# Minibinder variants against ribose-5-phosphate isomerase A

The target is ribose-5-phosphate isomerase A from Caulobacter sp.

Target sequence: MSADDQKRISGEAAAELVEAGMVVGLGTGSTAAWFVKALAARKLDIRGVPTSEATANLARELGIALTALDDVKSIDLTVDGADEIGPGLSLIKGGGAALLREKLVWEASKRCVVIADAAKHVKTLGKFPLPIEVVRFGHVHTGQRLADIAAEFDLLPPRLRMADRGVVVTDGGNVIYDMPSGVIAEPAALAAALKTVTGVVDHGLFLDLADEALLGTDQGVVKLVP

Starting binder: MKERAIELMRELYPIAKRSNPRIAAILYKYLDYMAKYVKEGDATDDGEYKMGIRFLQSVIEKYKDQ

Predicted structure:
């Protein structure tokens, strides 16, 4: 079974958790796209809250009715992918440059389910570089403060995320710095330190937010809890 | 573009060689990381150079009494 097949079965399994009448948070990325497609095929009476413009476009194309985050009191269920799933269902997210809207949607949710292929399940966080969303104004000075934090946590200095078309700019108009880590020994302490920096909007550590994980494996879908 | 990364590596290597073992280990790890993205053709700019210099200063300050 390919990694893409594993992503597909995890997304399809999560789509079965949705019930008519729900407000549903719609994640971003290739695994979340399988969830959105499977959900759309069910033709349920639901309202989606997208985590990115890309997800909003996909949902519209597939006929899922959308609502804005500010127009709901809460979200019943959010389903989203991750770059890493670690102990206690701690996550690294943000490879798709959507981490800020994703975290806002997750924090508004009664229940959060992370979906992934089996390779995303890791014993320690940090092999995937940690995304940090940073206000564009003064971002080089902010990056130097992040280099201080990297030294403090025995990590490597951040790099500005680039794509073929130049500097990556998020839906919120911010830039991303990727902090190569290898091993994040103290995720909560690192998250707290990052939030002390004026230019940091947020980061890819999703701690104590996921209620369960659905992993697509060669043996089918496996459920994990914190 | 990759000239700034090479310039940083050129500055870091002698420092790593003469530093205490803890600082040297961190700087060699960083040199190895940079060598990978330079080899892959990833561009770097003045901002990345400044962050590398800042990182060096912070590592030295943290472990100078090692």
């Amino acid at each position: 079974m390919s990694a893409d097949d594993q992503k597909r079965i995890s997304g399809e399994a999560a789509a079965e958790l949705v019930e008519a009448g729900m407000v549903v948070g719609l994640g971003t990325g290739s695994t979340a796209a399988w969830f959105v497609k499977a959900l759309a095929a069910r033709k349920l009476d639901i309202r989606g809250v997208p985590t990115s413009e890309a997800t909003a476009n996909l949902a519209r194309e597939l006929g899922i009715a959308l609502t804005a985050l500010d127009d709901v009191k809460s979200i019943d269920l959010t389903v989203d992918g991750a770059d890493e799933i670690g102990p206690g269902l701690s996550l690294i997210k943000g490879g798709g440059a959507a981490l800020l809207r994703e975290k806002l949607v997750w924090e508004a949710s009664k229940r959060c389910v992370v979906i992934a292929d089996a390779a995303k399940h890791v014993k320690t966080l940090g092999k995937f570089p940690l995304p940090i969303e940073v206000v564009r104004f003064g971002h080089v000075h902010t990056g130097q403060r992040l280099a201080d934090i990297a030294a403090e946590f025995d990590l490597l200095p951040p790099r500005l995320r680039m794509a073929d078309r130049g500097v990556v700019v998020t839906d919120g108009g911010n830039v991303i710095y990727d902090m190569p880590s290898g091993v994040i020994a103290e995720p909560a302490a690192l998250a707290a330190a990052l939030k002390t920096v004026t230019g940091v909007v947020d980061h890819g550590l999703f701690l104590d937010l996921a209620d369960e994980a659905l992993l697509g494996t060669d043996q089918g879908v496996v459920k994990l809890v914190p | 573009m990759k000239e700034r990364a090479i310039e940083l590596m050129r500055e870091l290597y002698p420092i790593a060689k003469r530093s205490n073992p803890r600082i040297a280990a961190i700087l060699y790890k960083y040199l190895d990381y940079m060598a990978k993205y330079v080899k892959e053709g990833d561009a770097t700019d003045d901002g990345e150079y400044k962050m590398g210099i800042r990182f060096l200063q912070s590592v030295i300050e943290k472990y100078k009494d090692q």

All structures and binding effects described here are inferred by computation, and none is measured.

## Trial 1: M51I/D65N

Binder M51, in helix 3, rests against target V140, G143, Q144 and Y177, while loop residue D65 has no stable target contact. Predicted binding is weaker for the double mutant, so the starting design remains the current lead. I51 exchanges target V140 for P158, N65 stays unengaged, and binder K29 and Y30 lose contact with target L156.

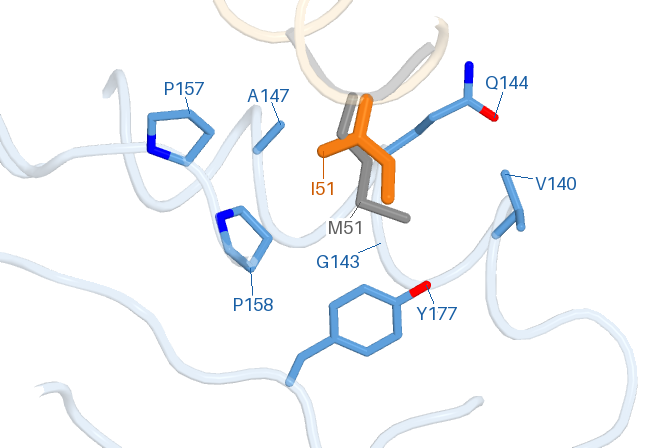
M51I with target V140, G143, Q144, A147, P157, P158 and Y177, showing the old side chain in gray, the new one in orange and target residues in blue. The close-ups each come from a single predicted structure, whose polar contacts are dashed; the description keeps to bonds found in a majority of the models.

## Trial 2: M51I

Here isoleucine alone replaces the flexible methionine beside target V140 and Y177. The mutation is expected to reduce affinity and is not kept. I51 again trades target V140 for P158, and binder R22 loses its salt bridge to target D154. The shorter, branched side chain may seat helix 3 differently, and the penalty does not require D65N.

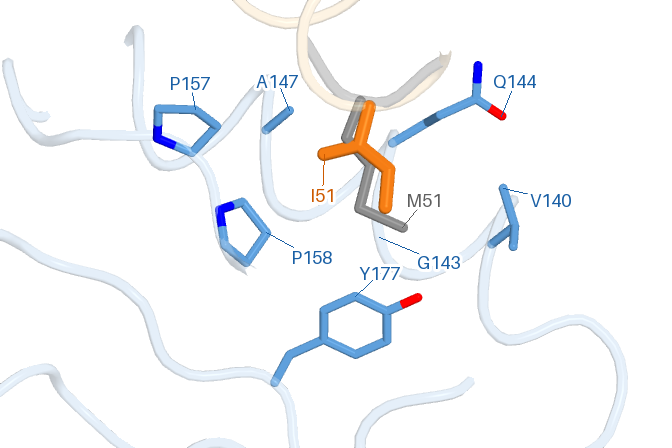
M51I amid target V140, G143, Q144, P158 and Y177.

## Trial 3: K50S/M51L/R54T

In binder helix 3, K50 grazes target V140 and Q144, M51 covers the patch around target G143, and R54 lies along target Q144 and A147 while pairing with D148. The combination is computed to be strongly unfavorable. S50 and T54 hydrogen-bond to target Q144, and L51 reaches target P158. The lost D148 salt bridge may contribute, although no mutation is isolated.

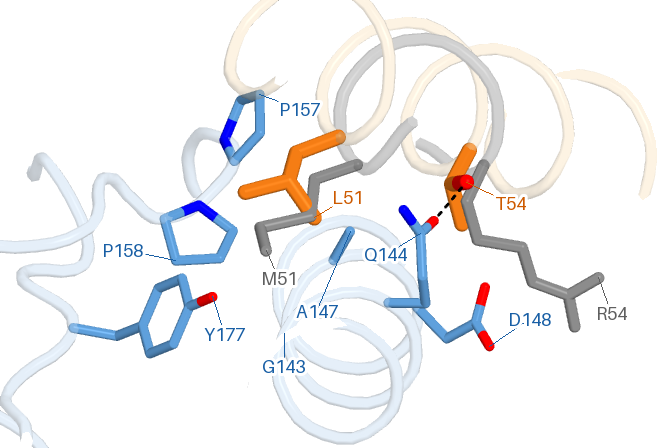
M51L and R54T with target G143, Q144, A147, D148, P158 and Y177.

## Trial 4: Y30F

Binder Y30, in helix 2, leans on target L156 and P157, and phenylalanine removes only its hydroxyl. Predicted binding is much weaker. The binder can no longer be placed reliably on the target, and the tyrosine's contacts do not explain so large an effect.

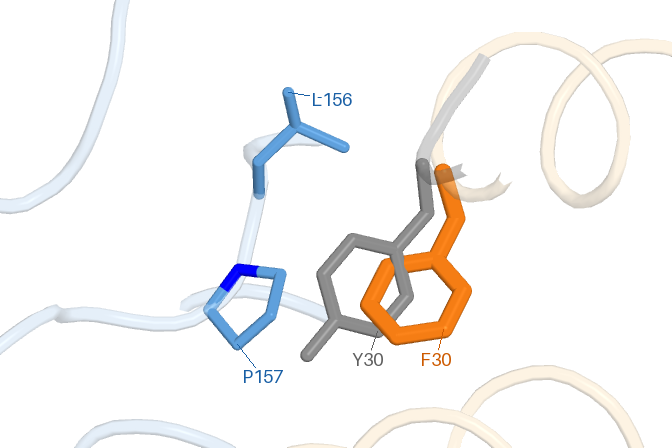
Y30F beside target L156 and P157.

## Trial 5: R10K/Y37F/M51I

Binder R10, in helix 1, has no lasting target contact. Y37, in helix 2, lies against target R159, and M51 occupies the patch between target V140 and Y177. Together the mutations are expected to enhance affinity, and this variant becomes the current lead.

F37 retains target R159 and I51 reaches P158, while binder K50 picks up target V140 and binder F55 adds target A147. Since M51I alone is computed to be unfavorable, the gain appears to depend on one or both accompanying mutations.

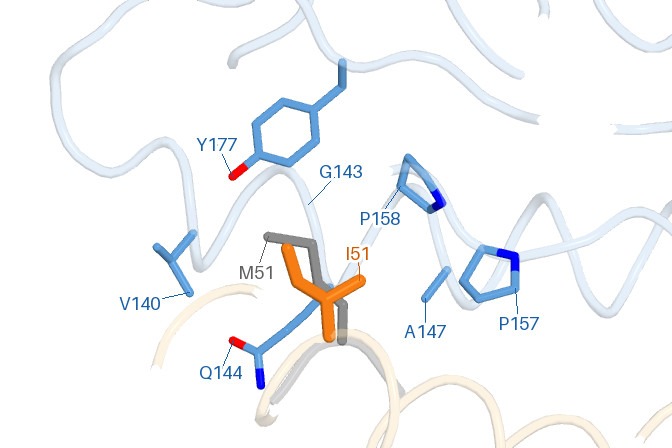
M51I surrounded by target V140, G143, Q144, A147, P158 and Y177.

## Trial 6: Y30V/Y33R/S58F

Binder Y30 contacts target L156 and P157, its helix 2 neighbor Y33 spans target L156, R159 and P180, and S58 in helix 3 hydrogen-bonds to target D148. This set is expected to reduce affinity sharply, and no dependable binding mode emerges. Possible causes include a new positive charge near target R159 and a bulky ring replacing a small hydrogen-bond donor.

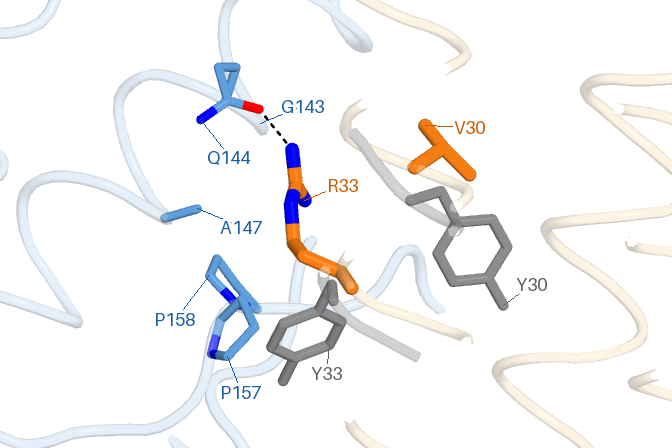
Y33R and Y30V, with the old binder overlaid on the new pose, near target G143, Q144, A147, P157 and P158.

## Trial 7: R22K/F37Q/K50H

Binder R22, in helix 2, forms a salt bridge with target D154, while F37 and K50 touch target R159 and V140, respectively. Predicted binding is essentially unchanged, and the current lead stays. K22 disengages and H50 only brushes the target, but Q37 adds a hydrogen bond to target R159. Either the lost contacts matter little or the new ones offset them.

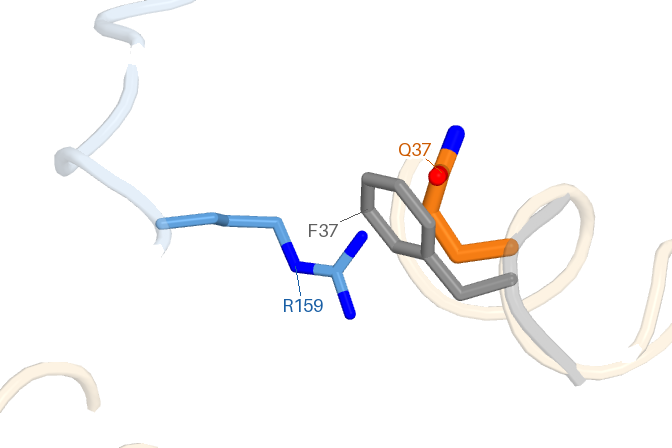
F37Q next to target R159.

## Trial 8: K29R/E48A

Binder K29, in helix 2, touches target L156, and E48, in helix 3, lies alongside target R159 in a salt bridge. The pair is computed to be highly unfavorable. R29 keeps the L156 contact, but A48 has no steady partner, and binder Y30 and Y33 both lose target L156. A plausible cause is that alanine offers target R159 neither an opposite charge nor a long side chain to rest against.

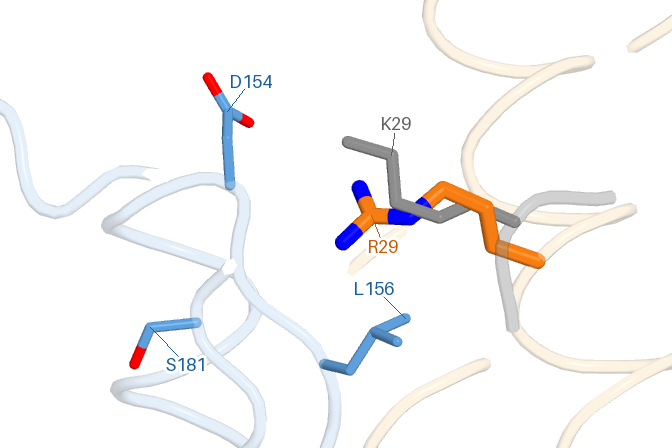
K29R with target D154, L156 and S181.

## Trial 9: D42P

Binder D42, in the loop between helices 2 and 3, also forms a salt bridge with target R159. With proline here, predicted binding is far weaker. P42 makes no stable contact, and binder Y33 and F37 no longer lie against target R159. Removing an engaged acid while constraining the loop probably disturbs the surrounding arrangement.

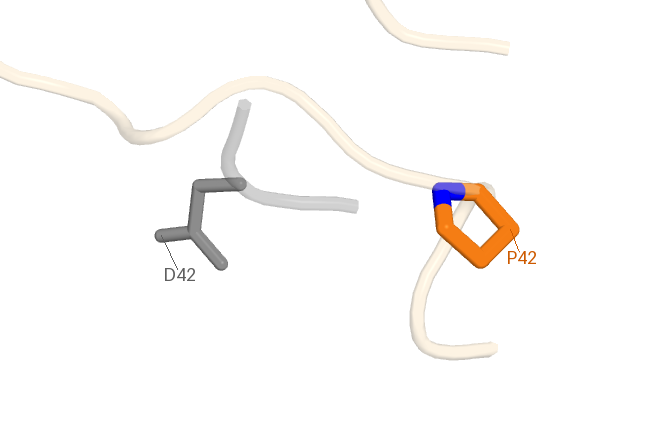
D42P, with the old binder overlaid on the new pose and no target residue near enough to draw.

## Trial 10: I51S/R54H/F55M

These positions form the middle of binder helix 3. I51 meets target G143, Q144, P158 and Y177, R54 pairs with target D148, and F55 covers target A147, A150, A151 and L155 through P157. The mutations are expected to reduce affinity greatly. The resulting placement is uncertain, but shrinking I51 and removing the F55 ring likely leave this largely nonpolar surface poorly covered.

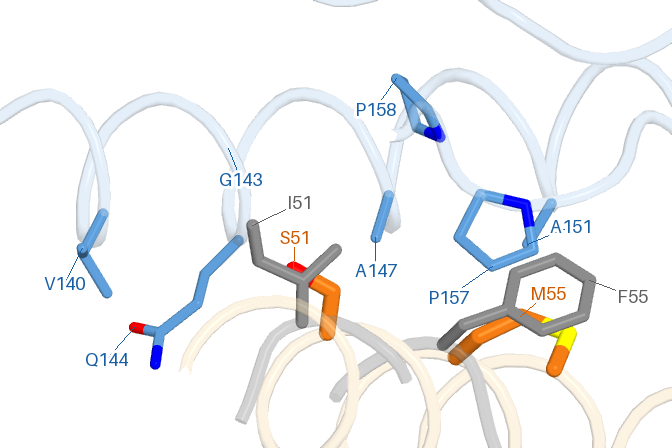
I51S and F55M with target V140, G143, Q144, A147, A151, P157 and P158.

## Trial 11: K29R/Y30A

Binder K29 and Y30 both rest on target L156, and Y30 also reaches P157. The change is computed to be favorable and is carried into the current lead.

R29 hydrogen-bonds to the backbone of target D154 and S181, while A30 scarcely reaches L156. Binder I26 gains target D154, binder Y33 gains target P157, and binder E48 bonds to the backbone of target L160. The small alanine may let helix 2 settle where arginine can reach backbone carbonyls. Neither mutation is tested alone, and K29R also appears in the unfavorable pair of trial 8, so the credit belongs to the combination.

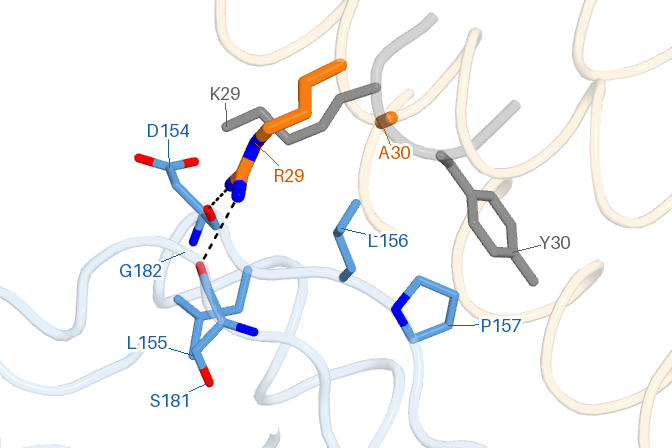
K29R and Y30A alongside target D154, L155, L156, P157, S181 and G182.

## Trial 12: D42P/G47D/F55W

In the current lead, binder D42 only skims target R159, G47 in helix 3 lightly touches target V140, and F55 sits among target A150, A151 and L155 through P157. The set is computed to be roughly neutral and is not adopted.

P42 has no steady contact, D47 meets target V140, and W55 adds target A147 and a hydrogen bond to the L155 backbone. Proline may cost less than in trial 9 because the D42 salt bridge is already absent, or the other mutations may compensate.

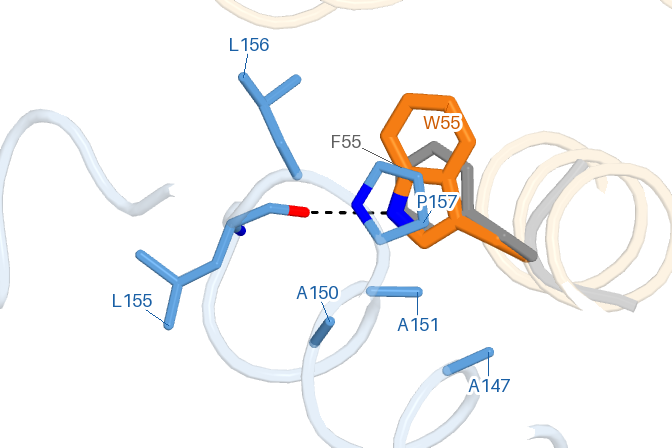
F55W among target A147, A150, A151, L155, L156 and P157.

## Trial 13: R29L/R54Q/K62V

Binder R29 bonds to the backbone of target D154 and S181, and R54 pairs with target D148. K62, late in helix 3, bonds to the backbone of target A151 and E152 and forms a salt bridge with D154. Predicted binding becomes much weaker, with no well-defined position for the binder. Each mutation removes a positive charge, which probably erodes the match to these acids and backbone carbonyls.

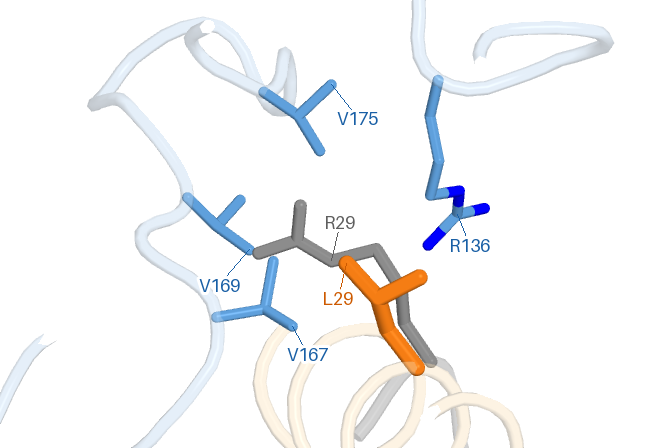
R29L, with the old binder overlaid on the new pose, near target R136, V167, V169 and V175.

## Trial 14: I26V/Y33V/E48M

Binder I26, in helix 2, touches target D154. Y33 covers target L156, P157 and P180 and hydrogen-bonds to R159, while E48 engages target R159 and the L160 backbone. Little change in affinity is expected, and the current lead is retained.

V26 keeps target D154, V33 keeps L156 and P157, and M48 still lies along R159. Binder R22 also regains its salt bridge to target D154. Compared with E48A, this suggests that side-chain length at position 48 can partly substitute for charge, although the backgrounds differ.

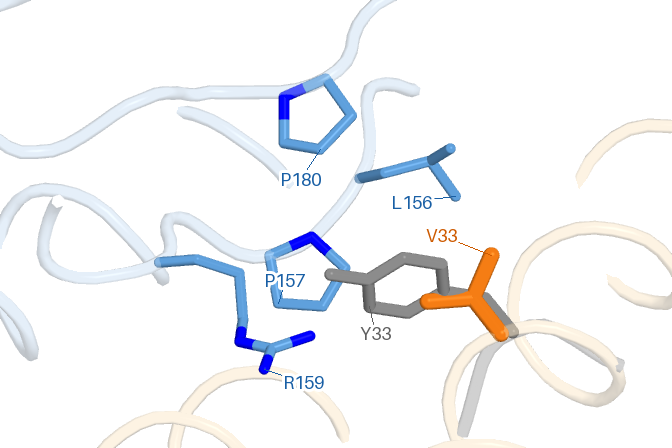
Y33V facing target L156, P157, R159 and P180.

## Trial 15: G41V

Binder G41 sits in the loop after helix 2 without a consistent target contact. Valine here is expected to enhance affinity, and it joins the current lead. V41 makes only glancing contact with target R159, so the contacts do not explain the gain. Reduced loop flexibility is one possibility.

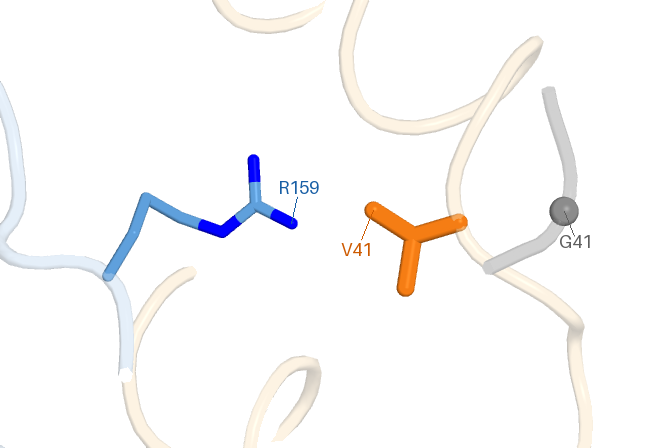
G41V near target R159.

## Trial 16: R54H

Binder R54 lies across target Q144, A147 and D148, forming a salt bridge with D148 while close to the like-charged R145. Predicted binding is about the same with histidine, so arginine stays. H54 touches target Q144 and hydrogen-bonds to D148. That bond, with less repulsion from target R145, may balance the lost salt bridge. This also points toward I51S or F55M as the larger liability in trial 10.

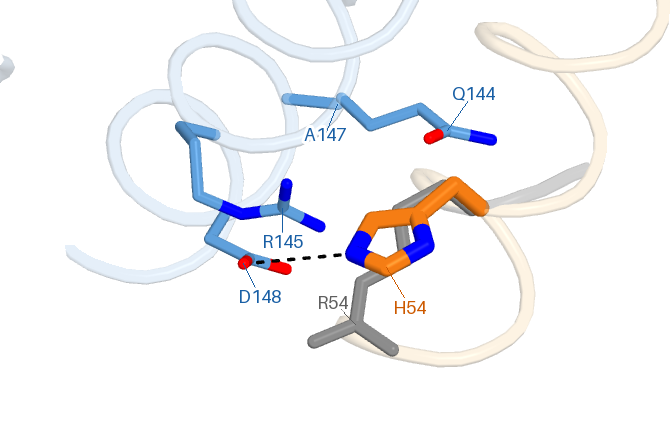
R54H with target Q144, R145, A147 and D148.

## Trial 17: R29Y

In the current lead, binder R29 rests on target L156 and hydrogen-bonds to the S181 backbone. The mutation is computed to be about neutral and is not kept. Y29 reproduces these interactions, suggesting that reach and a hydrogen-bonding tip matter more here than charge.

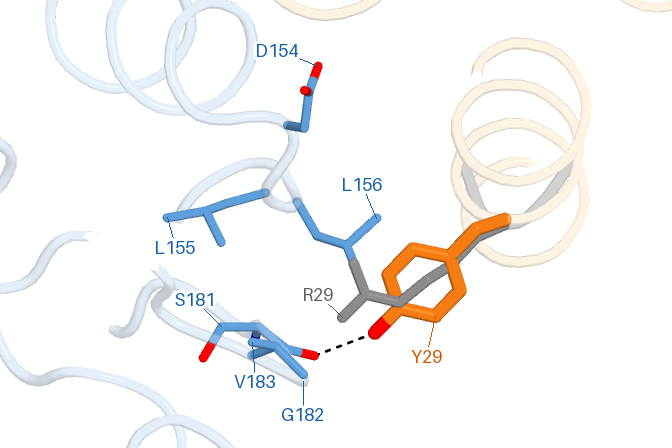
R29Y beside target D154, L155, L156, S181, G182 and V183.

## R10K/K29R/Y30A/Y37F/G41V/M51I

The best design overall is the variant from trial 15, which also carries the mutations of trials 5 and 11. Its predicted binding is far stronger than that of the starting design, and its interface is modelled with confidence.

Final binder: MKERAIELMKELYPIAKRSNPRIAAILYRALDYMAKFVKEVDATDDGEYKIGIRFLQSVIEKYKDQ

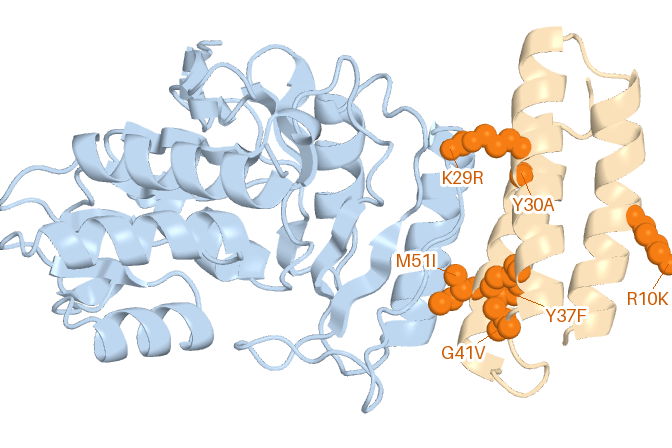
The whole final complex, with the target in pale blue, the binder in pale orange and side chains that differ from the start as orange spheres.

The predictions favor a hydrophobic center on binder helix 3. Position 51 covers target V140, G143, P158 and Y177, with isoleucine preferred over methionine only in combination. An aromatic residue at 55 suits the surface around target A150, A151, L156 and P157, and binder V59 adds contact with A151. Beside this center, basic or hydrogen-bonding residues at binder 54, 58, 62 and 63 complement target D148 and D154.

On helix 2, the predictions favor a long hydrogen-bond donor at 29 that reaches the target S181 backbone, together with alanine at 30 and nonpolar surface at 33 against target L156 and P157. Target R159 is flanked by binder F37 and a long side chain at 48, and valine is preferred over glycine at nearby loop position 41.

The predictions disfavor trimming binder positions 51 and 55 together, removing the positive charges at 29, 54 and 62 together, and placing proline at 42 while its aspartate pairs with target R159. Y30F is also disfavored, as is E48A in the one pairing tested. Because M51I, K29R and D42P each fare differently in different company, a mutation is best judged in the binder that will carry it.